Mutating a nanobody against Niallia heat-shock protein Hsp20

Target, Hsp20: MNNKKDKQNWNGNMEDWLKDFFLDPLTTFLDEAEFRIDVFETENYYIIEALLPPCKKEDLNISAENDALTIMVNCLINRNIEKKQRTVSFPFSIDTKEIQAVLNREILEILISKQAVAKSKGKKSIIIK

Starting nanobody, numbered sequentially along the chain: QVQLVESGGGLAQAGGSLRLSCAASGRLRLNYAMAWFRQPPGKEREFVAAGIWFLGLTYYADSVKGRFTISRDNAKNTVYLQMNSLKPEDTAVYYCAAIQPDRDNPGSLEVYWGQGTQVTVSS

Folding the sequences together gives this model.
């Protein structure tokens, strides 16, 4: 059996239930109006990937406070400076965890360690490599 | 990529119990659902149970409600299907699935399947 994308006729009630849950119109609107983000979980990390408009590291601010991580970017769009922002909320505090960020072209990748714990609690800005 | 490995299948007596495990590895979107499907001999694959863990939501097929329980060990990223009061009609290959939104094809779901584990219930 292949691990690949699949469209199929499951139990129709279950598929509709999952689609109603997963296809939140507000998330789609924010991806288009601000910028796209995807959030993943692996064994050791929570990972946020943001597809940003063209920008420099100095135009980015990443902050974490309590259960929320906020990405802010000032970018030049059609000769105007526009502020774009997305916030990712977790069901637990993240400002006590080790957080790393790497920007490669338009892709910002933020890794929140499940294991390594920062010693201090509180709002913090994340250094971008 | 996402990889799913089922275990815990085998032979049981009617009225008995089995617990299936599904270990997930790779990058799963945080808002994914984990589900169990089964394929009885000579029949199409059918839904058994699903869970969306960050919301604490579960859903069961009518044929297994009250007998089967889906759960997750967040520390191990492992999903379980506790099967009690087994019946011969529960005989099937059981598949674990990870279900998440297809961000590149709106209106569609992305599904990753395990290889399956055989459950046989004798009368």

Every structure and every verdict on binding here is a computed prediction, not a measurement.

1. Q: How does the binder's CDR1 mutation A33F fare against the reference, the best design so far, which for now is the starting nanobody? A: It is predicted to fare about equally. Neither version can be placed reliably on the target, so contacts cannot say what the larger side chain does. A33 stays.

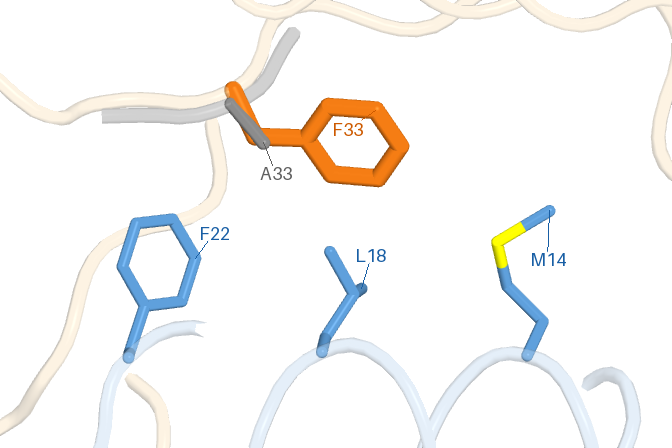
A33F with target M14, L18 and F22, showing the old side chain in gray, the new one in orange and the target's residues in blue. These views use one predicted model apiece and draw its polar contacts as dashes; the text counts only contacts that most of the models share.

2. Q: What effect do G26K in CDR1 and Y112T in CDR3 have on recognition of the target? A: Predicted recognition suffers. The pair adds a positive charge and removes an aromatic ring, but without a dependable pose the cause is unclear. Both are dropped.

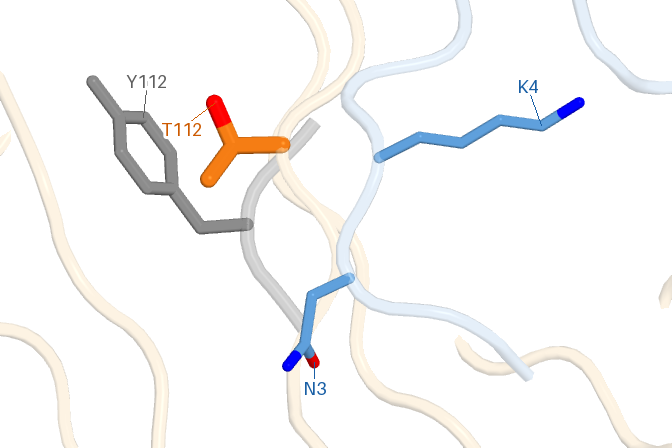
Y112T with target N3 and K4.

3. Q: Do R29G in CDR1 and E110K in CDR3 damage the interface? A: Yes, binding is expected to suffer. One mutation removes a long basic side chain and the other reverses a charge. The binder's placement remains too uncertain to explain the loss, and neither is kept.

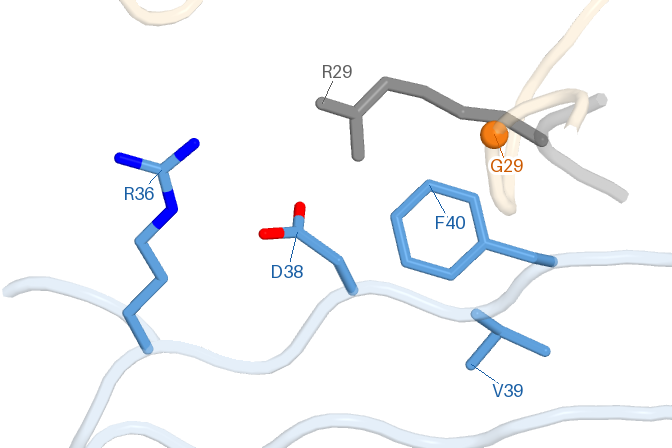
R29G with target R36, D38, V39 and F40.

4. Q: What would you expect R103K in CDR3 to do to binding strength? A: Probably nothing, as the prediction is about level. Lysine keeps arginine's positive charge, which may be why, though neither pose is trustworthy. The reference is unchanged.

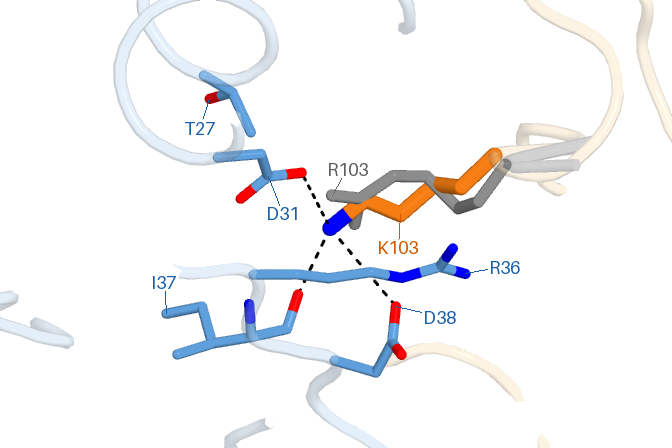
R103K with target T27, D31, R36, I37 and D38.

5. Q: Does R29L together with E110K harm binding? A: It does; predicted binding suffers. Binder position 29 becomes hydrophobic, and there is still no reliable pose to interpret. The charge reversal is shared with round 3, but so is the loss of arginine, so either could be responsible. The pair is discarded.

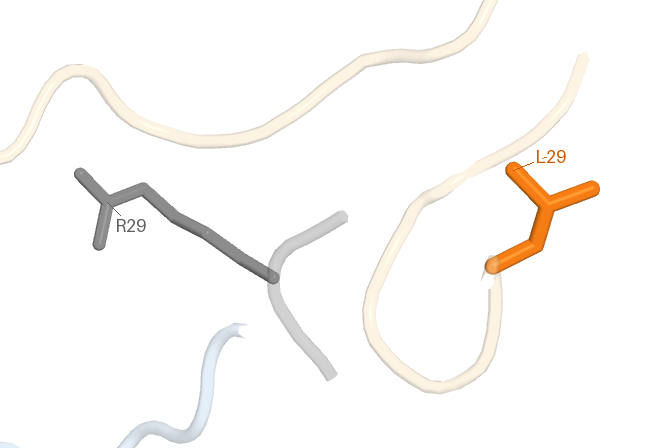
R29L, with the old binder laid onto the new pose and no target residue close enough to draw.

6. Q: Does L55R in CDR2 raise, lower or preserve binding? A: It raises predicted binding. The binder now settles into a credible pose, with its R55 lying against target F21. Arginine's long stem and flat, charged tip both suit an aromatic ring, which may help hold the loop in place. L55R enters the reference.

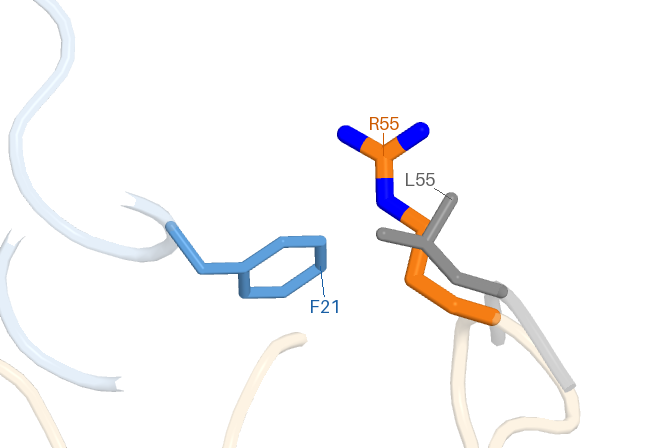
L55R with target F21.

7. Q: How does a variant with L30V in CDR1 and F54W in CDR2 compare with the reference? A: It fares better in the prediction. Binder V30 keeps leucine's backbone hydrogen bond and packing with target V39, but touches target F40 instead of Y46 and F90. Binder F54 meets only target P91, whereas the broader W54 covers F90 too. Elsewhere, binder Y32 gains a hydrogen bond to target E41, and binder L109 reaches target L18. The smaller valine may leave room for tryptophan on this hydrophobic patch, though the two effects are not separated. Both are carried forward.

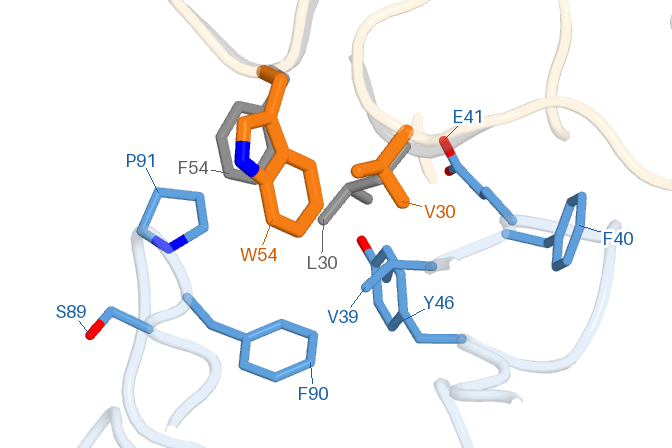
L30V and F54W with target V39, F40, E41, Y46, S89, F90 and P91.

8. Q: How does W54A affect recognition of the target? A: Predicted recognition suffers greatly. The ring resting on target F90 and P91 is cut back to a methyl group, and the binder no longer has a dependable pose. This suggests that the tryptophan is an anchor. W54 stays.

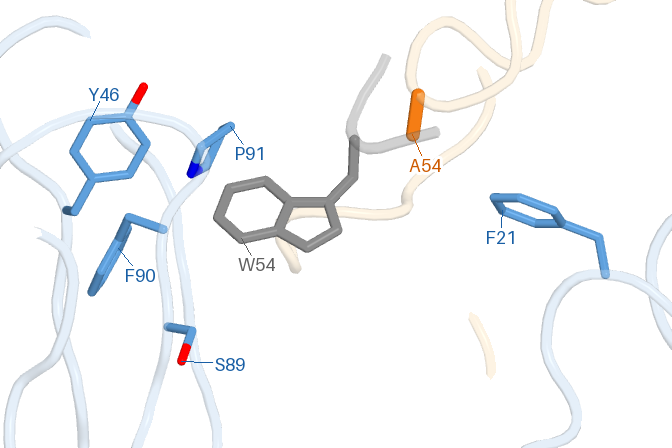
W54A with target F21, Y46, S89, F90 and P91.

9. Q: Is the interface damaged by V30L with E110D? A: Yes, modelled binding suffers. Binder L30 keeps the backbone bond to target V39, but trades target F40 for E41, Y46 and F90. Binder E110 forms a salt bridge with target K5, while the shorter D110 pairs with target K4 instead. Binder F37 also picks up target M14. Extra contacts evidently need not mean a better fit, and neither mutation can be blamed alone. Both are dropped.

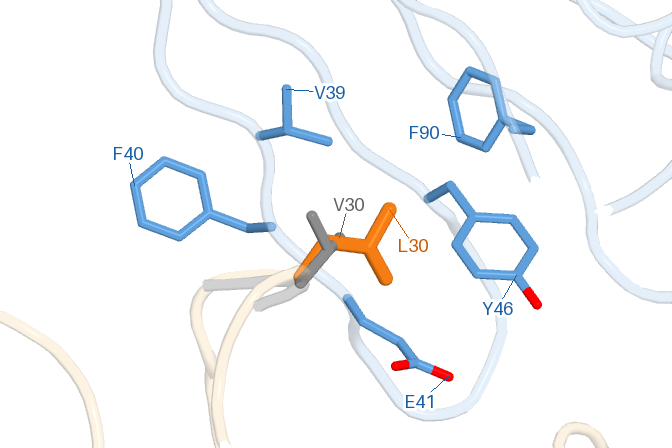
V30L with target V39, F40, E41, Y46 and F90.

10. Q: What should R55L with E110K do to the strength of binding? A: The pair is predicted to weaken it. Binder L55 still touches target F21, but cannot make the hydrogen bond that R55 donates to that residue's backbone in the reference. Binder K110 loses the salt bridge to target K5, and binder F37 loses contact with target W10. Any of these losses could contribute. The reference stands.

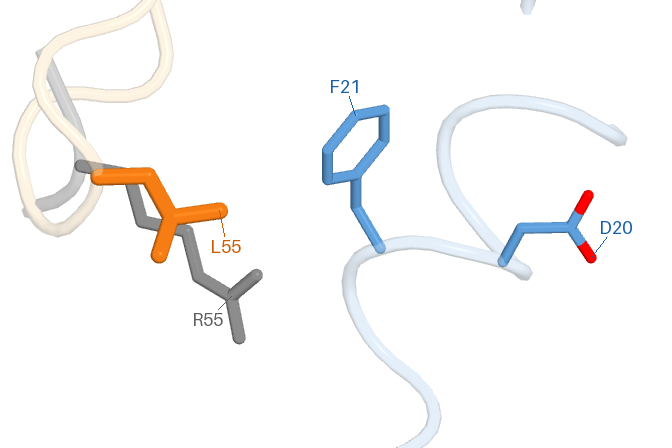
R55L with target D20 and F21.

11. Q: Does R29S damage binding? A: It does; computed binding declines. Binder R29 forms a salt bridge with target D38 and lies against F40, whereas serine only grazes target V39 and F40. The hydrogen bond from binder Y32 to target E41 also disappears. Arginine's reach and charge seem to outweigh any repulsion from nearby target R36. R29 is retained.

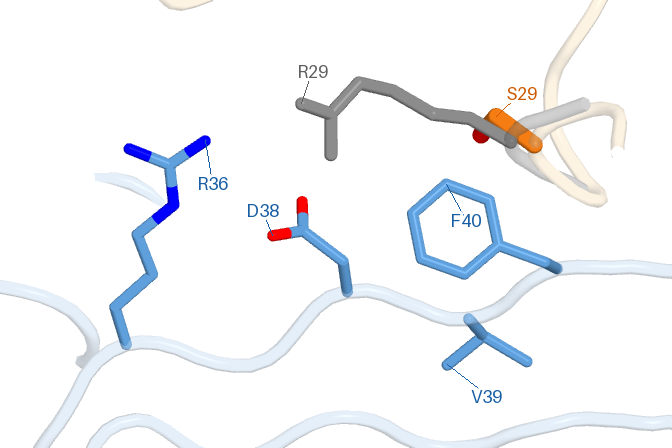
R29S with target R36, D38, V39 and F40.

12. Q: Does E110K on its own raise, lower or preserve binding? A: It lowers predicted binding. Glutamate lies alongside target K5 and pairs with its charge, while lysine finds no lasting partner, plausibly because like charges repel. Added packing between binder R29 and target D38 does not make up for it. This cost may account for part of the losses in rounds 3, 5 and 10. E110 stays.

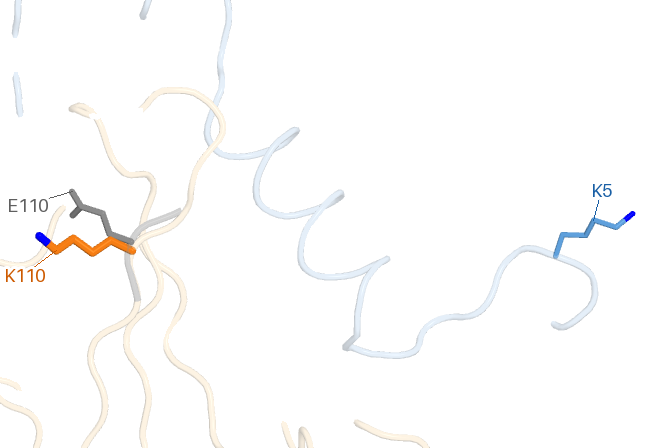
E110K with target K5.

13. Q: How does a variant with G26R in CDR1 and Y59F in CDR2 fare? A: It is predicted to fare far worse. In the reference, binder G26 brushes target E41 and T42, and binder Y59 rests on target W17. The variant cannot be placed with confidence. Arginine may crowd the loop, or tyrosine's hydroxyl may matter, but the contacts do not settle it. Neither mutation is kept.

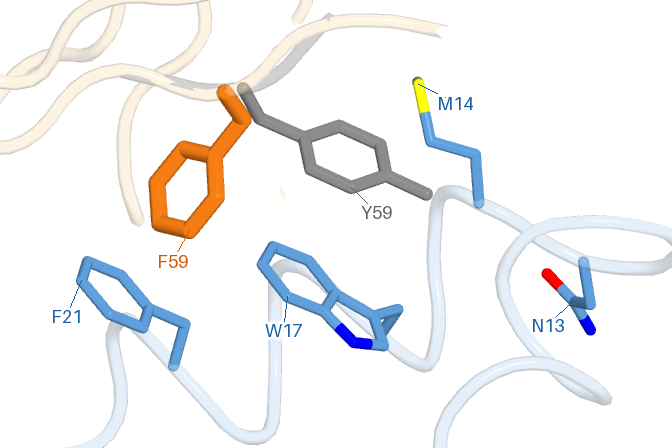
Y59F with target N13, M14, W17 and F21.

14. Q: What does W54S do to recognition of the target? A: Modelled recognition suffers. Serine gives up target F90 and P91 and only skims target F21. Binder Y32 also loses its hydrogen bond to target E41, and binder L109 leaves target L18. Like alanine, serine seems too small to cover the patch, although the contacts do not explain why its penalty is milder. The reference keeps W54.

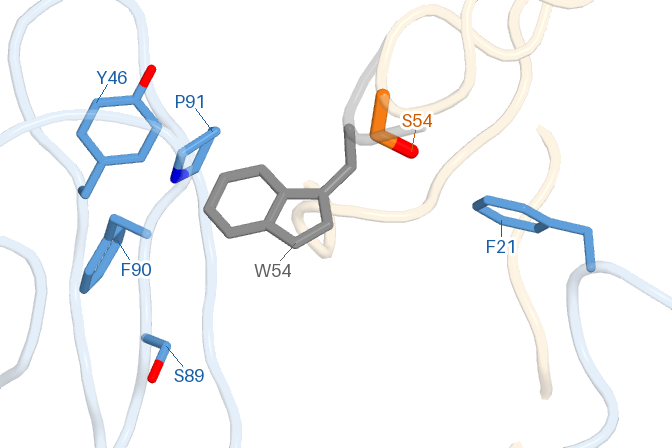
W54S with target F21, Y46, S89, F90 and P91.

15. Q: Do L57V in CDR2 and V111F in CDR3 damage the interface? A: No, they are predicted to benefit binding. Binder V57 keeps leucine's contact with target F21 and adds target W17. Binder F111 preserves the backbone hydrogen bond to target D6 and the packing against W10, and extends to target Q8. Binder F37 and Y59 also gain contacts with target M14 and N13, respectively. A snugger fit around the target's aromatic residues may be the reason, with neither mutation tested alone. Both join the reference.

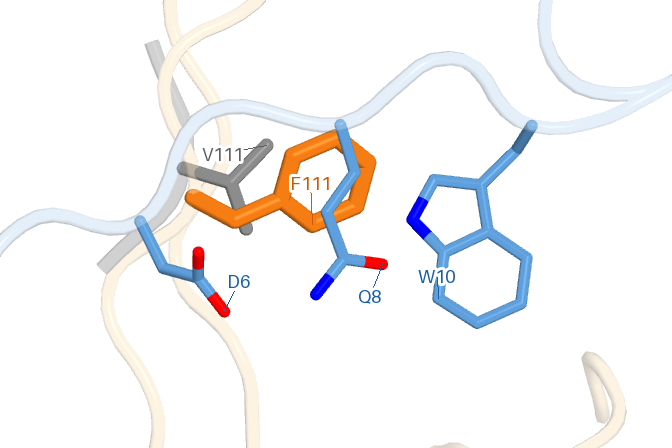
V111F with target D6, Q8 and W10.

16. Q: What would you expect V57N with E110K to do to binding strength? A: Weaken it greatly, according to the prediction. Binder N57 still meets target W17 and F21, but sets a polar amide against their rings. Binder K110 again loses target K5, and binder R55 loses its hydrogen bond to the target F21 backbone, while binder L109 gains target K19. The drop is steeper than for E110K alone, hinting that asparagine adds a cost, though the reference has changed since then. Both are discarded.

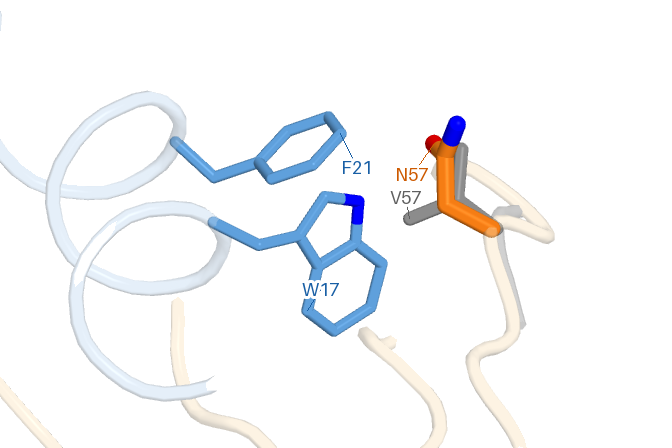
V57N with target W17 and F21.

17. Q: Does Y32G in CDR1 harm binding? A: It doesn't; predicted binding improves. In the current reference, binder Y32 makes only glancing contact with target F22 and E41, and glycine makes no steady contact at all. The contacts do not explain the gain, though removing a little-used ring might let the loop settle more easily. Y32G is kept.

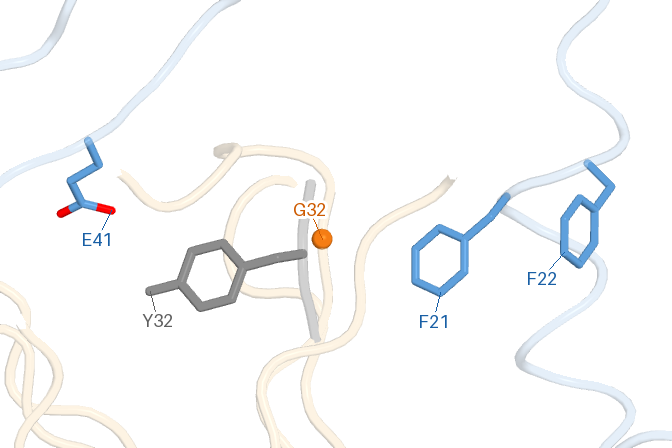
Y32G with target F21, F22 and E41.

The best design overall is that of round 17, carrying L30V, Y32G, F54W, L55R, L57V and V111F. It is predicted to bind far better than the starting nanobody, with moderate confidence in the modelled interface.

Final sequence: QVQLVESGGGLAQAGGSLRLSCAASGRLRVNGAMAWFRQPPGKEREFVAAGIWWRGVTYYADSVKGRFTISRDNAKNTVYLQMNSLKPEDTAVYYCAAIQPDRDNPGSLEFYWGQGTQVTVSS

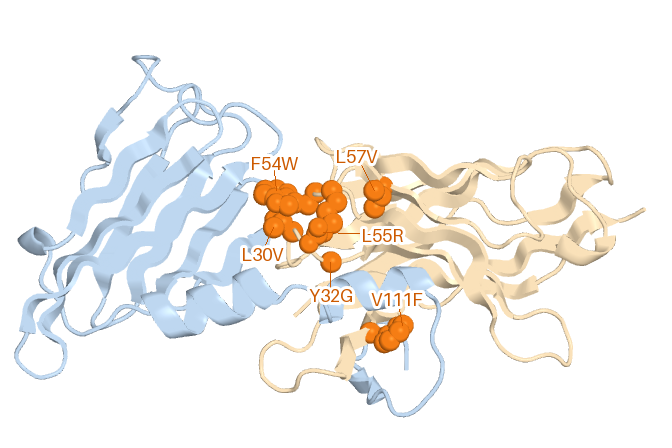
The whole final complex, with the target in pale blue, the binder in pale orange and the side chains that differ from the start as orange spheres.

What does this target want from a binder? In CDR2, the predictions favor a large aromatic side chain at position 54, where the final tryptophan covers target Y46, F90 and P91. They also favor arginine over leucine at binder position 55 and, as part of a pair, valine at 57. Both meet target F21 when introduced, although in the final model it is binder I52 and Y59 that stand out against target F21 and W17, respectively.

In CDR1, the predictions favor arginine at 29, which pairs with target D38 and rests on F40. Binder L28 and V30 make backbone hydrogen bonds with target E41 and V39, with the compact valine supported only by paired mutations. Glycine is preferred to tyrosine at binder position 32 in the final setting.

In CDR3, they favor glutamate at 110 opposite target K5. Its hydrophobic neighbours, L109 and F111, bond to the backbone of target Q8 and D6, with F111 supported only alongside V57. Further salt bridges join binder D102 to target K7 and binder R103 to target D31 and D38, and outside this loop binder R27 and R72 pair with target E49 and E41. The worth of these bridges is untested in the final pose.

The predictions argue against alanine or serine at binder position 54, serine at 29 and lysine at 110. They also disfavor G26R with Y59F, G26K with Y112T, V30L with E110D, and possibly a polar side chain at 57, though the share of each mutation in these losses is unresolved.